Engineer: The target is the ChsH2 C-terminal OB-fold domain-containing protein from Steroidobacter denitrificans.

Target sequence: MKRRHIAPDLFEETSAGPRLVGGRNKTDGRVVFPLPGGSERELYERMLLGSKGTLWGWTVQRFRPGSPPYAGAGKDDFRPFVVGFLSIPDEVIVEGYIEAEPDTLRVGQPMELTTRVFSTNADGTEVTIYAFRPTI

Starting minibinder: QKKNYFYFQFAPGGPTMALDLNPPTEENKRLAKEILKRLEERYGKDHPETKRARKIFREYGLIQ

Computed backbone of the complex, before any changes:
């Protein structure tokens, strides 16, 4: 099974599981996500972010988004999805898909990084994206 | 379609997030403030996307 990430340098697999790719500002030490590209790239040292955090907030998309950059399921296959803000201790707040039913979520809930298949290409290649799920 | 949403994406390849603009609940206000803060940090206060968000959030009562 061939797999590729939805975007380069957004997250990477390690021996201890997936990690998000962020940046630490060389001047003031602030942590950001994602790692900036282009001319801003050199302002940051590449770093792997913590894989656990707490749920700061979330939104539930109950209708298929009408405009880019949404690339998910089409009209007939659409299912509501949750996107949340995860506070990674001493680092940064990161947005990502939440793999849980919206009615079960609470602010401060412990969450951990995971990956999931976002789509499958016609040739069978699985495109993966990062996500978060409850640790308990 | 009865709801108005503000759509945004912070990371290329990341999820598109949709904030409910109405009603202006305390939770939606809290989310709007964080979204605006991150847009300002990412793009600056004078960037068109940051200005658009600020205008919309004020219009819907989500920020001061």
């Amino acid at each position: 099974m061939k797999r590729r990430h939805i975007a380069p340098d957004l997250f990477e697999e390690t021996s201890a599981g997936p990690r998000l790719v962020g940046g630490r500002n060389k001047t003031d030490g602030r942590v950001v996500f994602p790692l900036p590209g282009g001319s801003e790239r050199e302002l940051y040292e590449r770093m792997l972010l913590g894989s656990k955090g707490t749920l700061w907030g979330w939104t539930v998309q109950r209708f298929r988004p009408g405009s880019p950059p949404y690339a998910g399921a089409g009209k007939d296959d659409f299912r509501p999805f949750v996107v949340g803000f995860l506070s990674i201790p001493d680092e940064v707040i990161v947005e990502g898909y939440i793999e849980a039913e919206p009615d079960t979520l609470r602010v401060g809930q412990p969450m951990e990084l995971t990956t999931r298949v976002f789509s499958t290409n016609a040739d069978g290649t699985e495109v993966t994206i990062y996500a978060f799920r409850p640790t308990i | 379609q009865k709801k108005n949403y503000f759509y945004f994406q912070f990371a290329p390849g990341g999820p598109t997030m949709a904030l409910d603009l109405n009603p202006p609940t305390e939770e939606n206000k809290r989310l709007a403030k964080e979204i605006l803060k991150r847009l300002e940090e990412r793009y600056g206060k004078d960037h068109p996307e940051t200005k658009r968000a600020r205008k919309i959030f004020r219009e819907y009562g989500l920020i001061q």

Analyst: Every structure and binding outcome here is a computed prediction, not a measurement.

Engineer: Is R to L at position 30, with I to Q at position 35, an upgrade?

Analyst: No, a large predicted downgrade. In the baseline's first helix, R30 lies against target W56 and hydrogen-bonds to its backbone, while I35 touches target F85. The variant has no reliable placement. Losing that bond or putting an amide against an aromatic ring could be responsible.

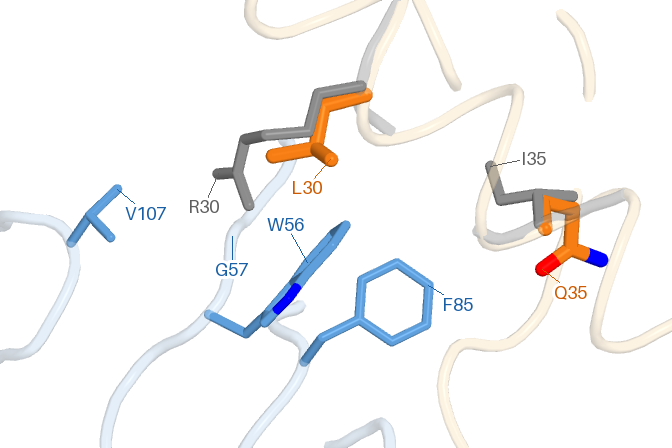
R to L at position 30 and I to Q at position 35, overlaid on the baseline pose, with old side chains gray, new ones orange, and target residues including W56 and F85 blue. These views use one predicted model apiece and draw its polar contacts as dashes; a bond that most other predictions lack is treated as absent in the text.

Engineer: Up, down, or flat: how does D to E at position 20, with E to A at position 34, affect binding?

Analyst: Up, in the prediction, and both edits enter the baseline. Position 20, on the second strand, has no stable target contact either way. In the first helix, A34 keeps the contact with target W56 and adds target F85. A small nonpolar residue may suit that aromatic patch better than a charged one, though neither edit is tested alone.

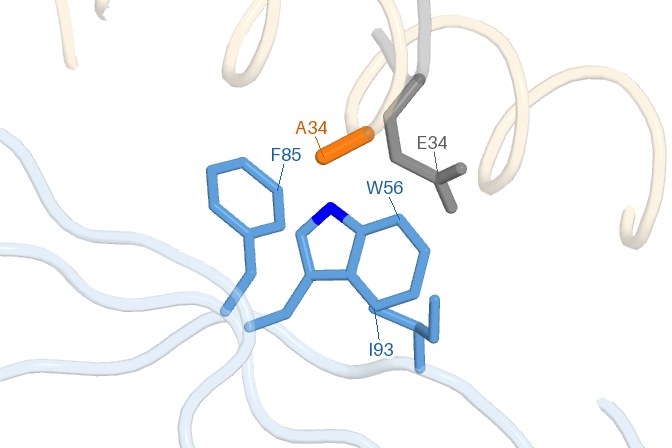
E to A at position 34, with target W56, F85 and I93.

Engineer: Does G to M at position 14 improve or worsen binding?

Analyst: It is predicted to worsen it. The loop glycine only grazes target Y130, whereas methionine reaches target V83, G96 and Y97. However, binder P15 loses target V83, and binder A11 loses target F33 and P34. The added bulk seems to displace its neighbours.

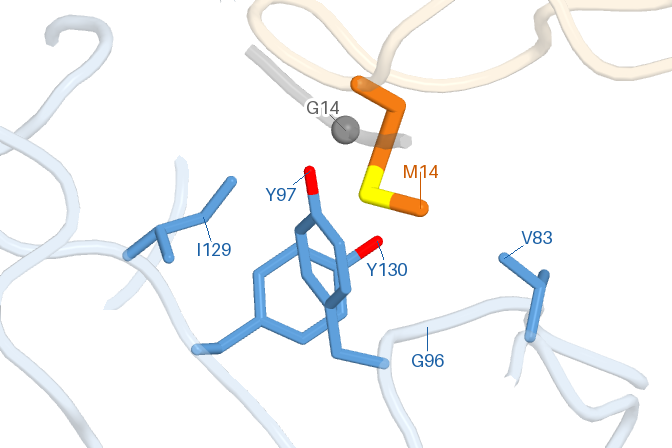
G to M at position 14, with target V83, G96, Y97 and Y130.

Engineer: Is P to V at position 12, with M to D at position 17, an upgrade?

Analyst: No, a steep computed downgrade, with no dependable pose. Binder P12, in the loop, only brushes target A7, L10 and P34, while M17, on the second strand, rests against target Q61, V83 and F85. A charge on that largely hydrophobic surface is a likely problem, but losing the proline may contribute.

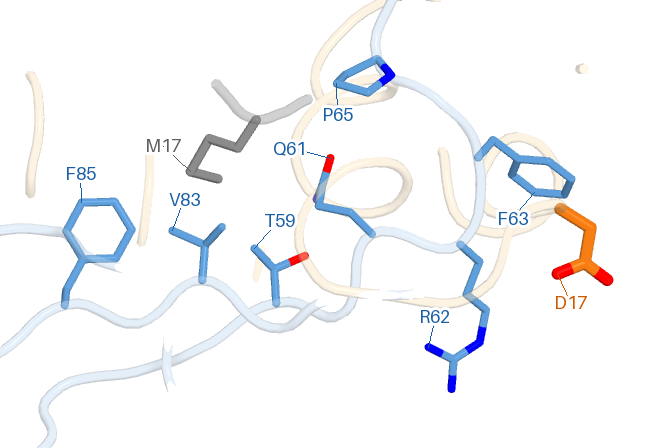
M to D at position 17, overlaid on the baseline pose near target Q61, V83 and F85.

Engineer: Up, down, or flat for Y to F at position 7 with M to S at position 17?

Analyst: Far down, by prediction, and again the binder cannot be placed reliably. Its Y7, on the first strand, normally meets target P65 and G66. Phenylalanine preserves the ring, whereas serine removes most of methionine's nonpolar reach toward target V83 and F85. That makes position 17 the likelier cause, without proving it.

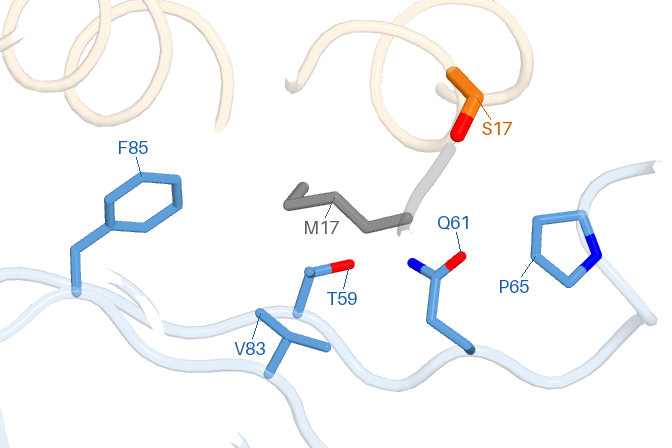
M to S at position 17, overlaid on the baseline pose near target Q61, V83 and F85.

Engineer: Can you tell me whether E to Q at position 27, with E to R at position 49, improves or worsens binding?

Analyst: It improves predicted binding, so both edits carry forward. In the first helix, E27 only skims target W58, but Q27 hydrogen-bonds to its backbone. An amide can donate a hydrogen bond where a carboxylate cannot, which may explain the gain. Position 49, in the second helix, makes no lasting contact before or after, although its charge reversal could matter.

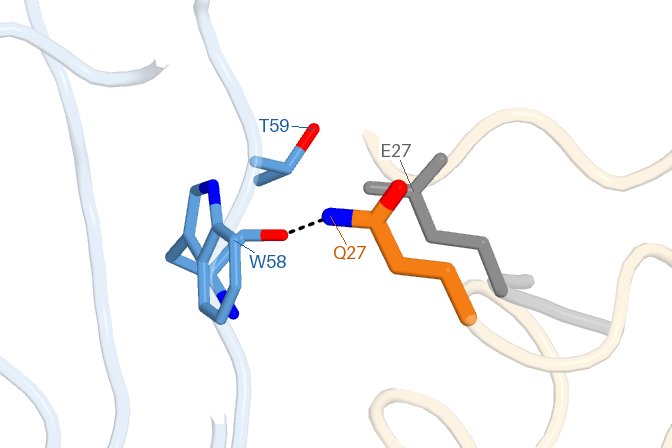
E to Q at position 27, with target W58 and T59.

Engineer: Is L to Q at position 31, with K to M at position 37, an upgrade?

Analyst: No, a large modelled downgrade, without a trustworthy pose. Both sit in the first helix, where L31 covers target G57, W58, T59 and F85, and K37 leans on target I93. Making the leucine site polar plausibly spoils a hydrophobic anchor, but the edits' effects cannot be separated.

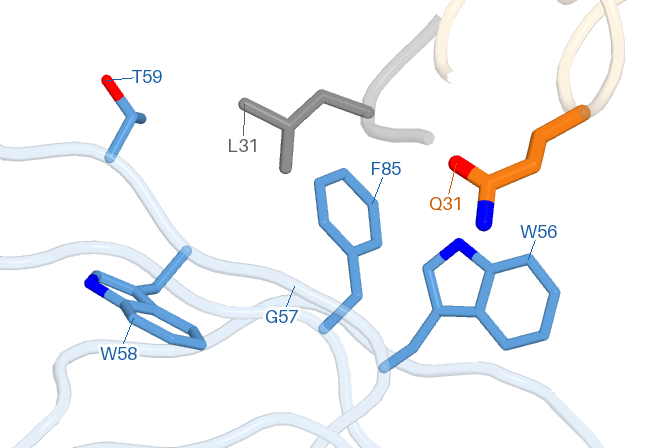
L to Q at position 31, overlaid on the baseline pose near target G57, W58, T59 and F85.

Engineer: Does I to L at position 35 send binding up, down, or leave it flat?

Analyst: Down, as computed. Either side chain touches target F85, but binder F8 loses target E95, binder F10 trades target P34 for E95, and binder R30 loses a backbone hydrogen bond to target W56. Binder E41 does gain a bond to target I93. The different branching may alter how the helix sits.

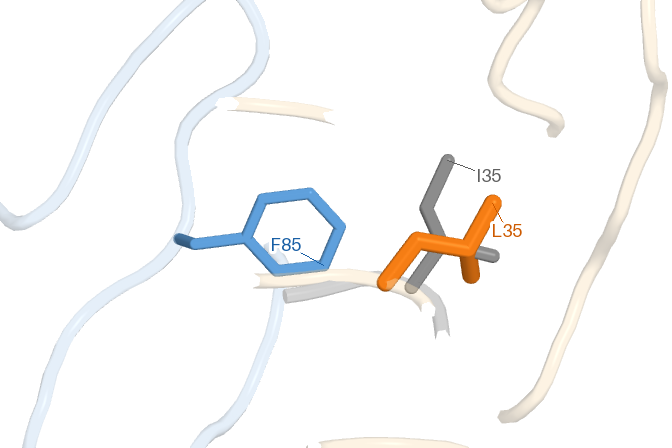
I to L at position 35, with target F85.

Engineer: Does F to H at position 8, with R to W at position 38, improve or worsen binding?

Analyst: It worsens predicted binding. On the first strand, H8 hydrogen-bonds to target E95 but gives up phenylalanine's contact with target F85. In the first helix, R38 forms a salt bridge with target E95 and bonds to the backbone of target F33 and I93. Tryptophan keeps the F33 bond and still touches I93, but loses the bridge and the I93 bond. Either edit could be costly.

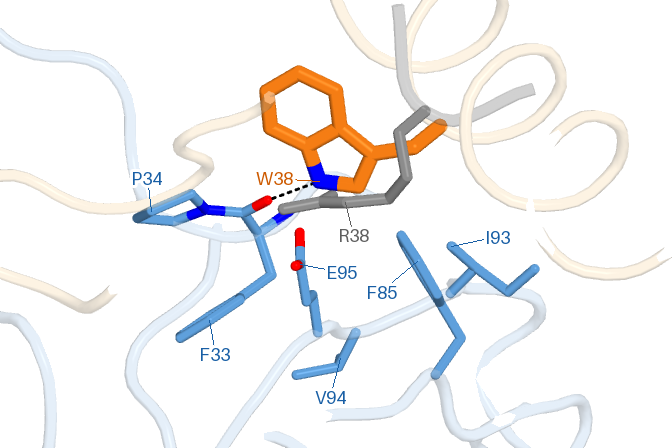
R to W at position 38, with target F33, I93 and E95.

Engineer: Is T to P at position 16 an upgrade?

Analyst: Yes, a predicted upgrade, and it joins the baseline. The loop threonine makes only glancing contacts, while proline settles against target P65 and F81. Its ring offers a nonpolar surface and restricts the backbone, which may hold the loop in a suitable shape.

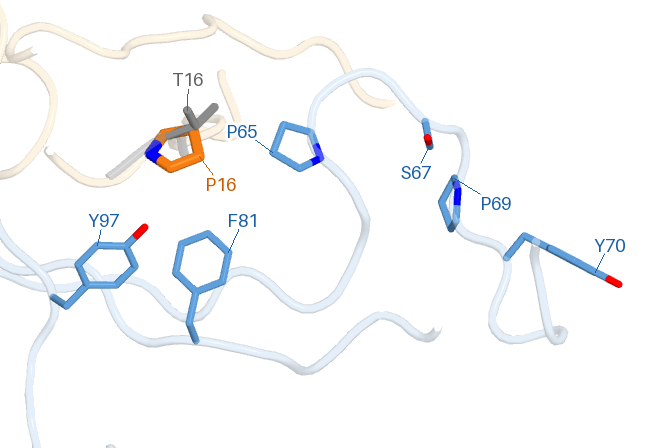
T to P at position 16, with target P65 and F81.

Engineer: Up, down, or flat for I to P at position 35 with K to E at position 37?

Analyst: Sharply down, in the prediction. Binder P35 still meets target F85, but E37 hardly reaches target I93, where lysine rests in the baseline. Binder R38 also stops nestling against I93, and binder Y7 leaves target P65 and G66. Proline may distort the helix, and the charge reversal could add to the damage.

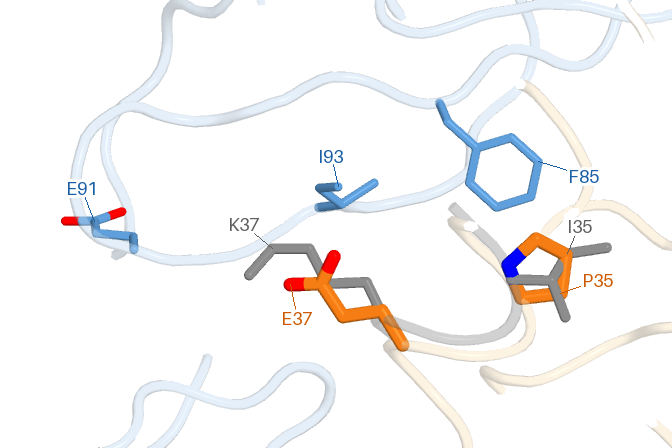
I to P at position 35 and K to E at position 37, with target F85, E91 and I93.

Engineer: Does P to I at position 16, with R to N at position 42, improve or worsen binding?

Analyst: It is expected to worsen it. Isoleucine loses proline's fit against target P65 and only brushes target Q61 and F81. In the first helix, R42 touches target V32 and P36 and forms a salt bridge with target E40. Asparagine keeps only V32, adding a bond to the backbone of target F33. New contacts from binder A11 and P12 apparently fail to compensate.

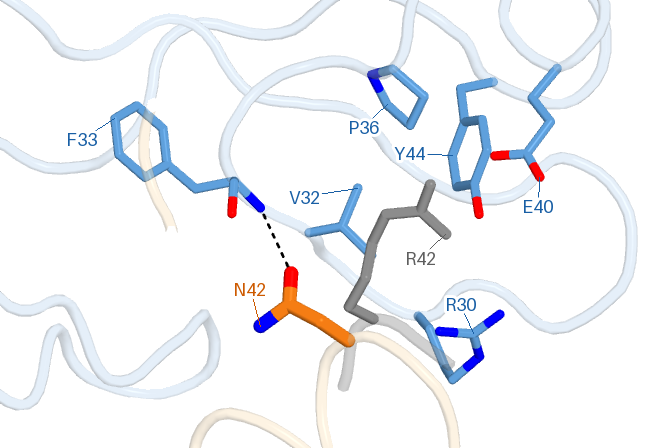
R to N at position 42, with target V32, F33, P36 and E40.

Engineer: Is G to Y at position 14, with L to F at position 31, an upgrade?

Analyst: No, a computed downgrade. Unlike glycine, Y14 lies firmly against target G96, Y97, I129 and Y130, adding hydrogen bonds to the target backbone. Binder F31 gains target V83 and G84 but loses G57. The pose shifts, taking binder F10 and A11 off target P34 and binder P15 off target V83. One or both rings may be too bulky for the original fit.

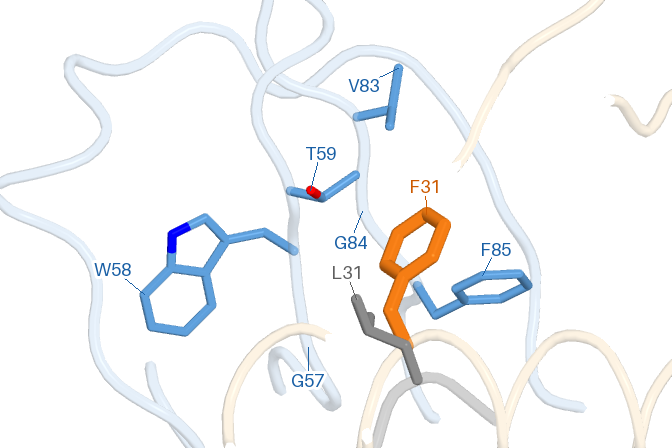
L to F at position 31, with target G57, W58, V83 and F85.

Engineer: Up, down, or flat: what does R to L at position 38 do?

Analyst: Predicted binding goes far down. Leucine touches target F85 and I93, but cannot replace arginine's salt bridge to target E95 or its bonds to the backbone of target F33 and I93. Binder Y7 and F8 lose contacts too. This lone edit suggests that the polar network helps seat the whole binder.

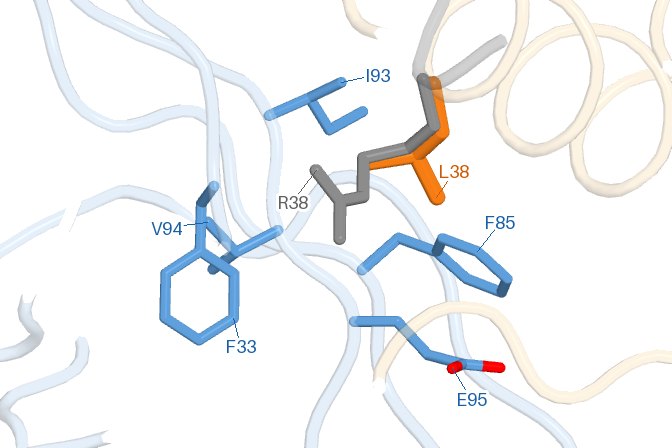
R to L at position 38, with target F33, F85, I93 and E95.

Engineer: Does G to A at position 13, with R to K at position 42, improve or worsen binding?

Analyst: It greatly worsens modelled binding. In the loop, alanine firms up glycine's faint contact with target I6. Lysine keeps the positive charge but loses arginine's hold on target V32, P36 and E40, and binder Y7 leaves target P65 and G66. Arginine's longer reach may be needed, or the loop may depend on glycine's flexibility.

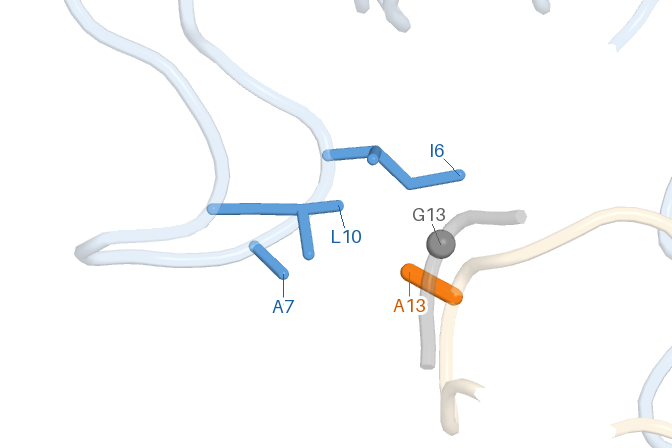
G to A at position 13, with target I6, A7 and L10.

Engineer: Is P to H at position 15 an upgrade?

Analyst: No, a major predicted downgrade. The loop proline sits against target V83, E95, G96 and Y97. Histidine instead meets target F81 and F118 and hydrogen-bonds to Y97. Binder P16 loses target F81, while binder F10 and A11 exchange target P34 for bonds to target E95. The new hydrogen bonds seem a poor substitute for proline's compact fit.

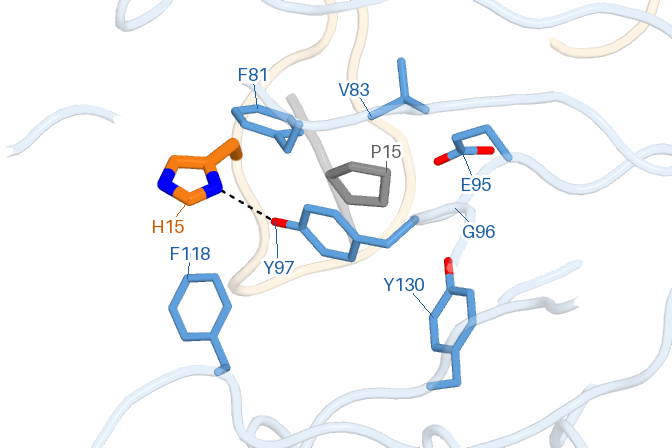
P to H at position 15, with target F81, V83, Y97 and F118.

Engineer: Up, down, or flat for R to K at position 30?

Analyst: Far down, as predicted. Binder R30 touches target W56 and V107 and hydrogen-bonds to the W56 backbone, whereas lysine finds no stable contact. Binder F8 also loses target F85 and E95, and binder P16 loses target P65. Arginine's flat, hydrogen-bonding head group probably matters beyond its charge.

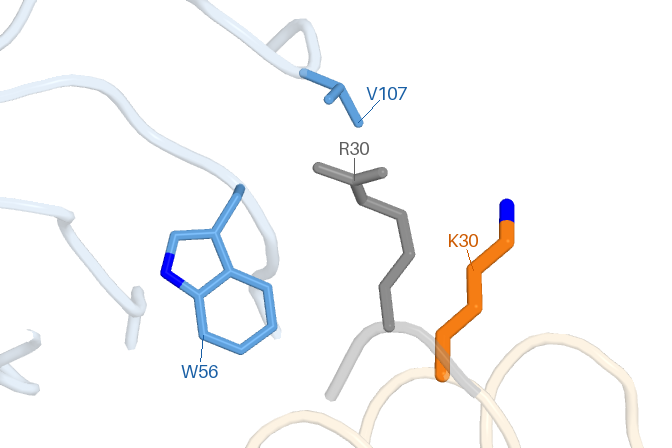
R to K at position 30, with target W56 and V107.

Engineer: Which design comes out best overall?

Analyst: The one carrying T to P at position 16, D to E at position 20, E to Q at position 27, E to A at position 34 and E to R at position 49. It is predicted to bind far better than the start, with a confidently modelled interface.

Final sequence: QKKNYFYFQFAPGGPPMALELNPPTEQNKRLAKAILKRLEERYGKDHPRTKRARKIFREYGLIQ

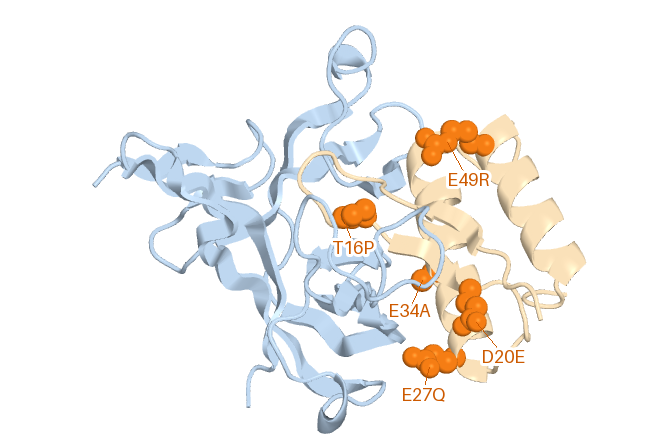
The whole final complex, with the target pale blue, the binder pale orange, and side chains that differ from the start as orange spheres.

Engineer: What does this target want from a binder?

Analyst: The predictions favor nonpolar side chains around target F85, supplied by binder F8, M17, L31, A34 and I35. In the binder's loop they favor prolines at 15 and 16, against target V83 and Y97 and target P65 and F81 respectively, with glycine at 14.

They also favor binder arginines at 30, for the backbone of target W56, and at 38, for target E95 and the nearby backbone. Binder R42 pairing with target E40 and binder Q27 bonding to target W58 look useful too, though their evidence comes from paired edits, as does that for positions 8, 17, 31 and 34.

The predictions argue against bulk at binder position 14 and, less directly, against polar replacements in the hydrophobic patch or proline at 35. Even conservative swaps, such as lysine at 30 or leucine at 35, lower predicted binding, so shape appears to matter alongside charge and hydrophobicity.